Client: My target is Elongation factor 1-beta, with this sequence: MSQGSVATTFKIMPDSVETDLDQLEKEIKEKIKPSKLERIPIAFGLNAIVIVKVIDEKEGELDRITEEIKSIPGVREAEITNVARSW

My starting minibinder is: SFRRRVRVARVMVELLVEQVKKQGGTEEEIEEFLKRLANFFYPEDEELRERALEELRKEYEELRKEAEQ

Structure prediction before any mutation:
Amino acid sequence: MSQGSVATTFKIMPDSVETDLDQLEKEIKEKIKPSKLERIPIAFGLNAIVIVKVIDEKEGELDRITEEIKSIPGVREAEITNVARSW
Amino acid sequence: SFRRRVRVARVMVELLVEQVKKQGGTEEEIEEFLKRLANFFYPEDEELRERALEELRKEYEELRKEAEQ
Repeated sequence: MSQGSVATTFKIMPDSVETDLDQLEKEIKEKIKPSKLERIPIAFGLNAIVIVKVIDEKEGELDRITEEIKSIPGVREAEITNVARSW
Repeated sequence: SFRRRVRVARVMVELLVEQVKKQGGTEEEIEEFLKRLANFFYPEDEELRERALEELRKEYEELRKEAEQ
């Protein structure tokens, strides 16, 4: 059985300025269970969310998790920006 | 990919246009936002960061003009 894992960084874009970021972050923590979560202020009161999740290296798993993130109310987009082998 | 990441970043440019309509913003403030956004996606690659910034400037201009109609 493969035990390979990757630390995957997702950059998450909210769907409006009005999005309740406290609630969105709570749902991300509950549903995705990332190892890290950070709110990143950009400017003009706009924020993005960065998470890191350790994901098993198997076919389709990164895509499945990406779609799970995008299904959370308040998420407009999610983009993988880094993938590193987890030790 | 670069094209996918710019498309994702466009989401934030759309929100920027909304905020500028509501509360205003100077050209300098808007440029700073775009620089921060490009850096957010490409913190370690200066060449890609500059390319992204140029694309985001174009996206902002397009979206601003659409919002004026």

Consultant: Every structure and every effect on binding here is a computed prediction, not a measurement.

Client: Is R5→S in the binder tolerated without loss of affinity?

Consultant: No, some affinity is predicted to be lost. R5, on the binder's first helix, forms a salt bridge with target E79 and rests against target T81. Serine hydrogen-bonds to E79 but lacks the charge and reach of arginine, which probably explains the decline. Binder R4 also loses its salt bridge to E79. The starting design remains the incumbent, the best so far.

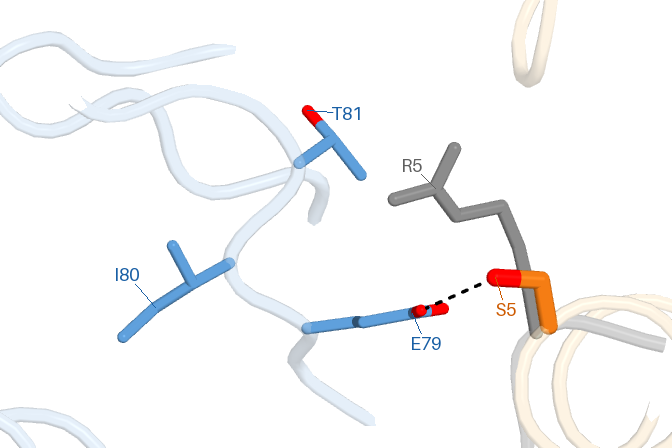
R5→S near target E79, I80 and T81, with the old side chain gray, the new one orange and target residues blue. Each close-up shows one of several predicted models, with close polar atoms joined by dashes; the discussion ignores those that don't recur across predictions.

Client: So if I introduce V8→G, does binding go down?

Consultant: Yes, predicted binding drops. V8, also on the first helix, packs against target E77 and E79, whereas glycine only grazes M13 and E77. The binder also loses R4's salt bridge, V11's contact with target E77 and Q19's hydrogen bond to the backbone of target F44. Having no side chain may both leave a gap and loosen the helix.

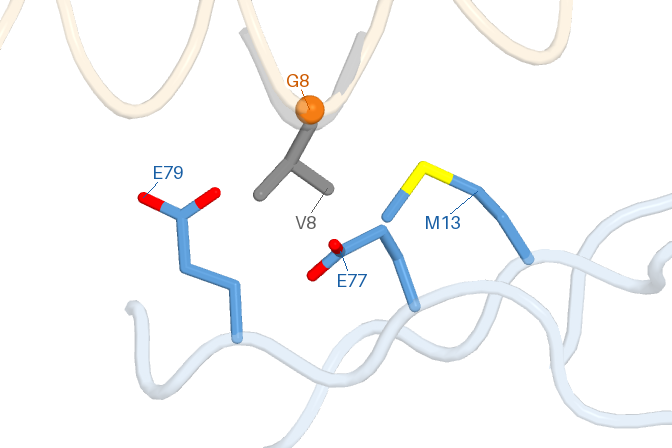
V8→G with target M13, E77 and E79.

Client: Should I expect F33→N to boost binding?

Consultant: No, expect a steep decline. F33, on the binder's second helix, lies against a hydrophobic patch formed by target I42, A43, F44 and L46. The mutant cannot be placed reliably on the target, so its contacts are unknown. A small polar amide is presumably a poor substitute for a phenyl ring on such a surface.

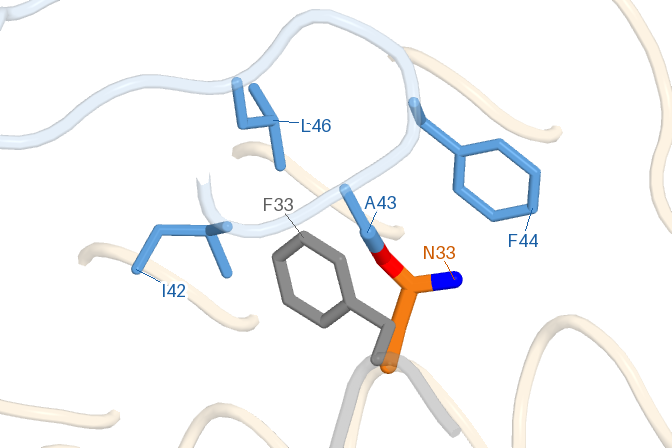
F33→N with target I42, A43, F44 and L46.

Client: Is the F40→W mutant predicted to be the better binder here?

Consultant: No, it is predicted to be far worse. Binder F40, on the second helix, hydrogen-bonds through its backbone to target K11 and packs against target K11, I40, I42, A48 and V50. With tryptophan, no dependable binding mode emerges. The larger indole may not fit against these strands.

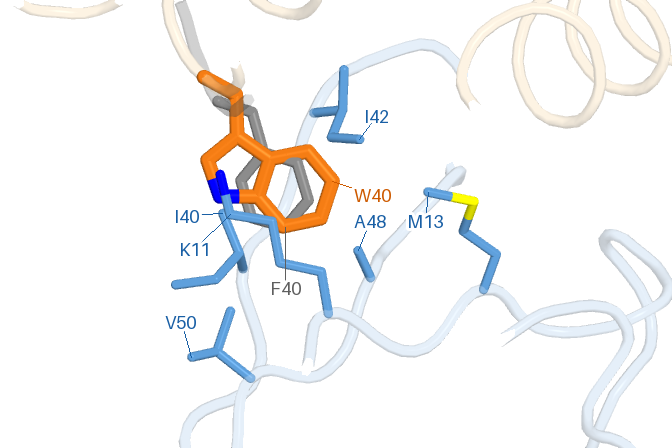
F40→W with target K11, M13, I40, I42, A48 and V50.

Client: Consider F33→W. Does it raise, lower, or preserve binding to the target?

Consultant: It lowers predicted binding sharply. Tryptophan keeps the aromatic character that F33 brings to the patch around target F44, yet the modelled complex becomes uncertain. Since asparagine fails too, I infer that size and shape matter here as well as hydrophobicity.

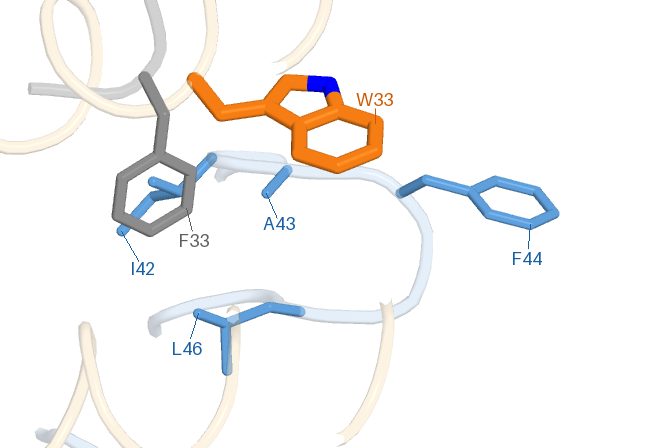
F33→W with target I42, A43, F44 and L46.

Client: Is M12→E expected to increase the affinity of the binder for the target?

Consultant: No; a large decrease is expected. M12, on the binder's first helix, makes a nonpolar contact with target M13. The glutamate mutant has no trustworthy placement to inspect, but burying a charge against methionine would plausibly be costly.

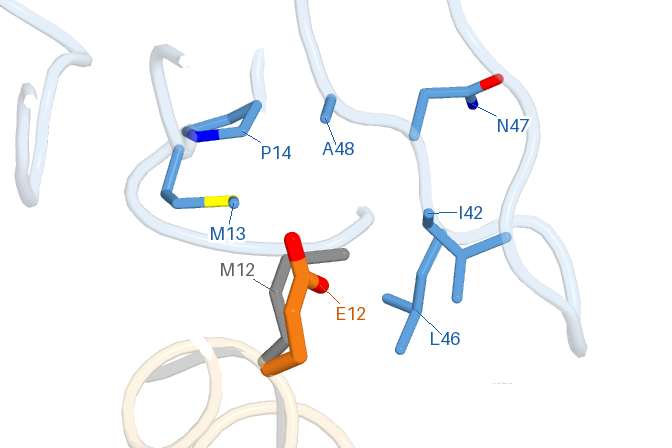
M12→E with target M13, P14, I42, L46, N47 and A48.

Client: Is F33→R tolerated without loss of affinity?

Consultant: No, the predicted loss is large, and how this mutant would sit is unresolved. Arginine brings a flexible, charged side chain to where the ring meets target I42, A43, F44 and L46. Together with asparagine and tryptophan, it suggests that this patch suits a nonpolar group of about phenylalanine's size.

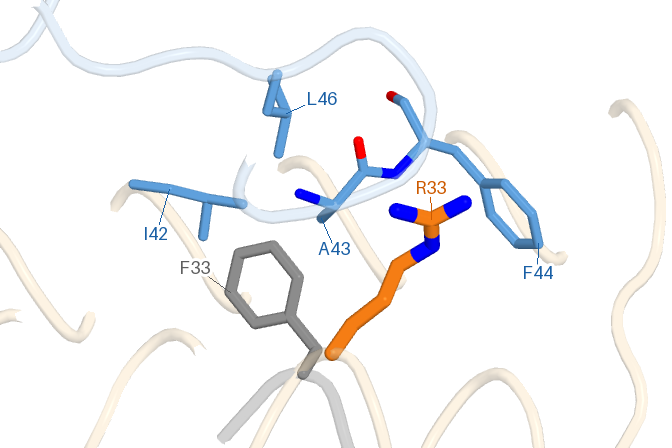
F33→R with target I42, A43, F44 and L46.

Client: So if I introduce R5→K, does binding go down?

Consultant: Yes, it is predicted to drop. Lysine keeps the salt bridge to target E79 and packs against that residue, but neither it nor binder F41 now contacts target T81. Positive charge alone therefore seems insufficient, and arginine's broader tip may help it cover both target residues.

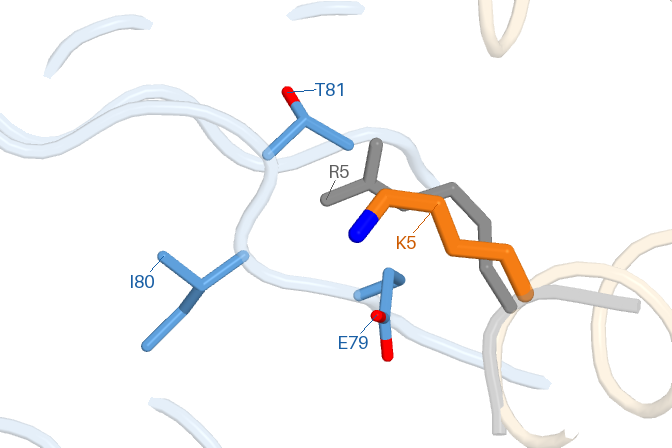
R5→K with target E79, I80 and T81.

Client: Should I expect G24→Y to boost binding?

Consultant: No, expect a decline. G24 sits in a binder loop and just brushes target F44. Tyrosine finds no lasting contact with the target, and binder V20 loses its packing against F44. Glycine permits backbone angles that other residues resist, so replacing it may shift the loop and the adjoining helix end.

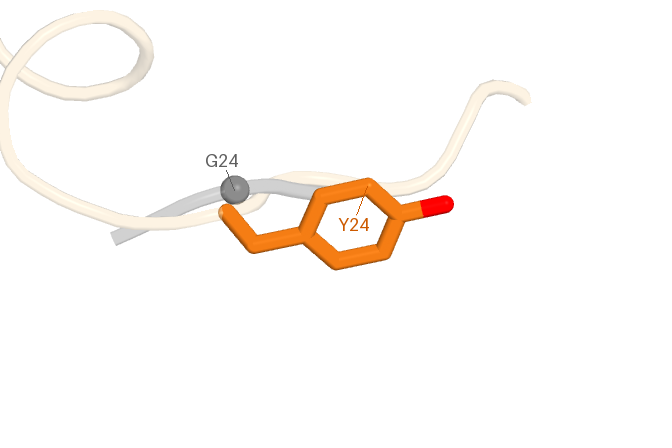
G24→Y, with no target residue close enough to be drawn.

Client: Is the I30→W mutant predicted to be the better binder here?

Consultant: No, it is predicted to be worse. I30, on the second helix, hardly reaches target F44, while tryptophan packs against it. Binder R5 gains packing with target E79 and a hydrogen bond to the T81 backbone, and binder L16 reaches target L46. However, binder E14 loses its salt bridge to target R76, and binder V11 and L15 lose contact with target E77 and L46, respectively. The bulky ring seems to shift the interface at a net cost.

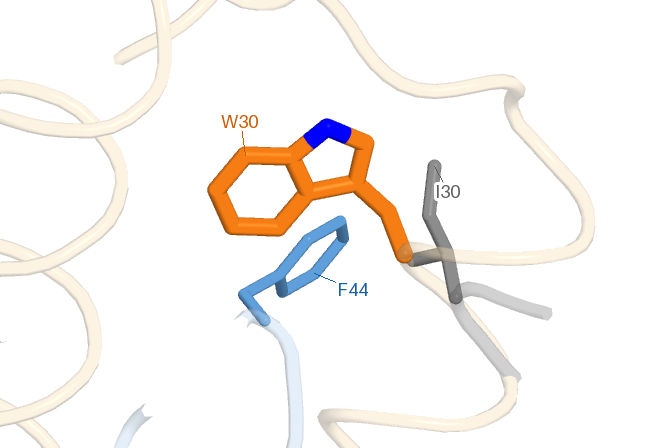
I30→W with target F44.

Client: Consider R5→F. Does it raise, lower, or preserve binding?

Consultant: It lowers computed binding greatly. Phenylalanine can offer target E79 neither a salt bridge nor a side-chain hydrogen bond, and no convincing complex is predicted. Serine and lysine each keep a polar link to E79 and suffer less, which suggests that a polar partner matters here.

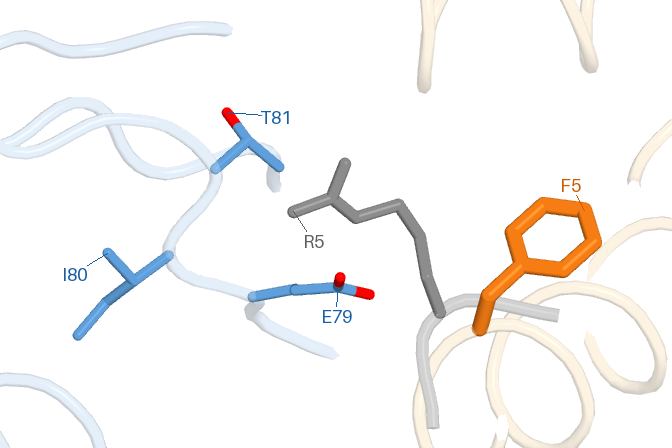
R5→F with target E79, I80 and T81.

Client: Is I30→L expected to increase affinity?

Consultant: No; a decrease is expected. Leucine packs against target F44 where isoleucine only skims it, but binder V20 loses F44 and binder Q19 loses target L46. As with tryptophan, closer contact from position 30 appears to come at the expense of the first helix.

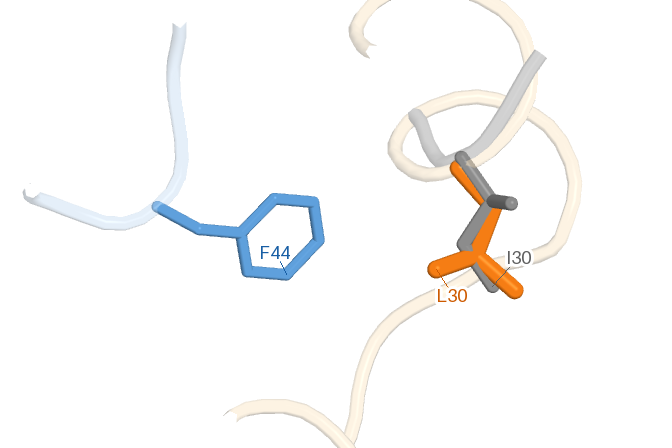
I30→L with target F44.

Client: Is F40→L tolerated without loss of affinity?

Consultant: Yes, and predicted affinity even improves, so this mutant becomes the incumbent. Leucine keeps the backbone hydrogen bond and packing with target K11, while giving up target I40, I42, A48 and V50. Elsewhere, binder R5 gains packing with target E79 and a hydrogen bond to the T81 backbone. The local contacts alone do not explain the gain. Given the tryptophan result, a smaller side chain may let the binder settle more comfortably.

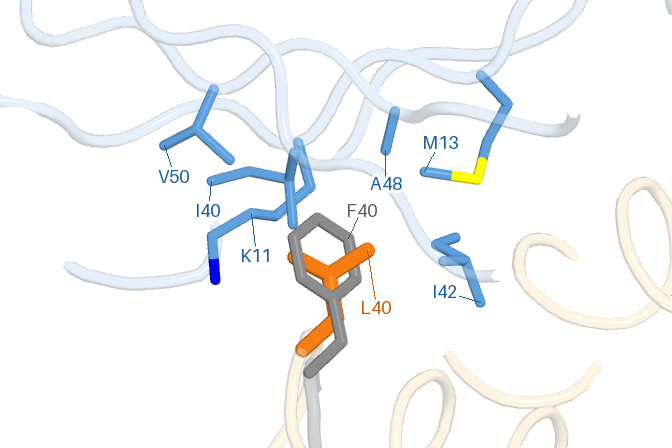
F40→L with target K11, M13, I40, I42, A48 and V50.

Client: So if I introduce R36→W on top of F40→L, does binding go down?

Consultant: Yes, predicted binding falls steeply. R36, on the second helix, lies against target I42 and hydrogen-bonds to its backbone. The mutant's position on the target is too uncertain to interpret, but a rigid indole probably cannot reproduce the reach and bonding geometry of arginine.

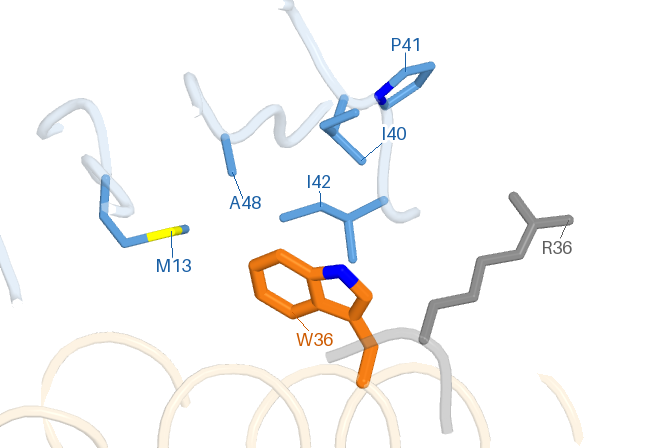
R36→W with target M13, I40, P41, I42 and A48.

Client: Should I expect V17→I to boost the incumbent's binding?

Consultant: No, expect essentially no change. Binder position 17 is on the first helix, and neither valine nor isoleucine holds a contact with the target. A conservative swap there plausibly has little to act on, and it is not carried forward.

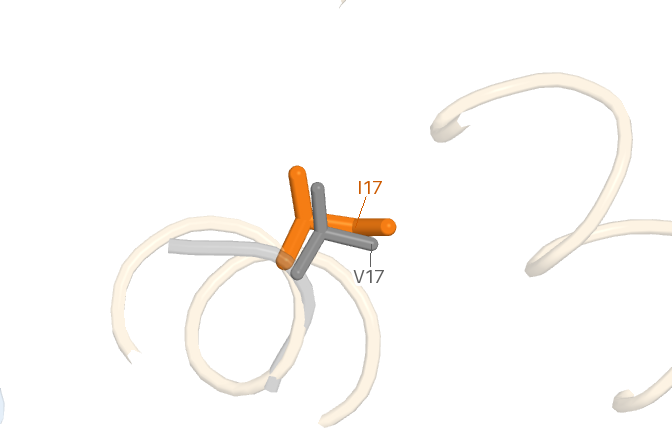
V17→I in the binder, with no target residue close enough to be drawn.

Client: Is the V8→A mutant of the incumbent predicted to be the better binder?

Consultant: Yes, it is predicted to be better, and it becomes the incumbent. Alanine packs against target E77 and E79 just as valine does, so the contacts do not account for the difference. Alanine favors helices more than either branched valine or flexible glycine, and it may steady this one while keeping the packing that glycine loses.

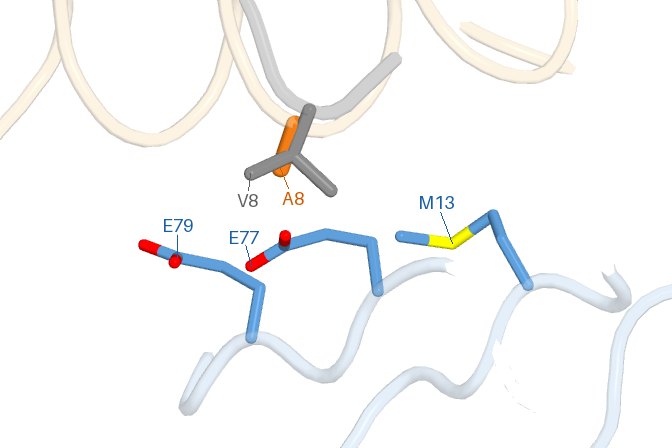
V8→A with target M13, E77 and E79.

Client: Which design is best overall?

Consultant: The one carrying F40→L and V8→A. It is predicted to bind far better than the start, and its interface is modelled with confidence.

Its sequence is: SFRRRVRAARVMVELLVEQVKKQGGTEEEIEEFLKRLANLFYPEDEELRERALEELRKEYEELRKEAEQ

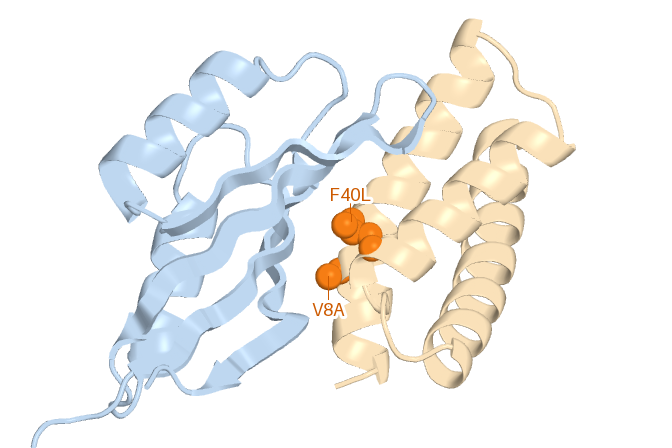
The whole final complex, with the target pale blue, the binder pale orange and the changed side chains, A8 and L40, as orange spheres.

Client: What does this target want from a binder?

Consultant: The predictions favor nonpolar cover for the target's I42, A43, F44 and L46 patch. Phenylalanine at binder position 33 spans it, while binder L16, Q19, V20 and E29 gather around target F44 and binder L15 meets L46. Target M13 takes further hydrophobic packing from binder V11, M12 and F41.

Around that core, they favor polar side chains with reach. Binder Q19 and R36 hydrogen-bond to the target backbone at F44 and I42, respectively, and binder E14 pairs with target R76. Arginine is the best residue tried at binder position 5, although in the final model it packs against target E79 and T81 without a salt bridge. Of these binder positions, only 5, 12, 33 and 36 are tested by mutation; the others rest on modelled contacts.

The predictions also favor modest size at two binder positions: alanine at 8, against target E77 and E79, and leucine at 40, against target K11. They argue against glycine at 8, glutamate at 12, tyrosine at loop position 24, asparagine or arginine at 33, and tryptophan at 33, 36 or 40. They also disfavor leucine or tryptophan at 30, where a new contact with the target comes with losses elsewhere.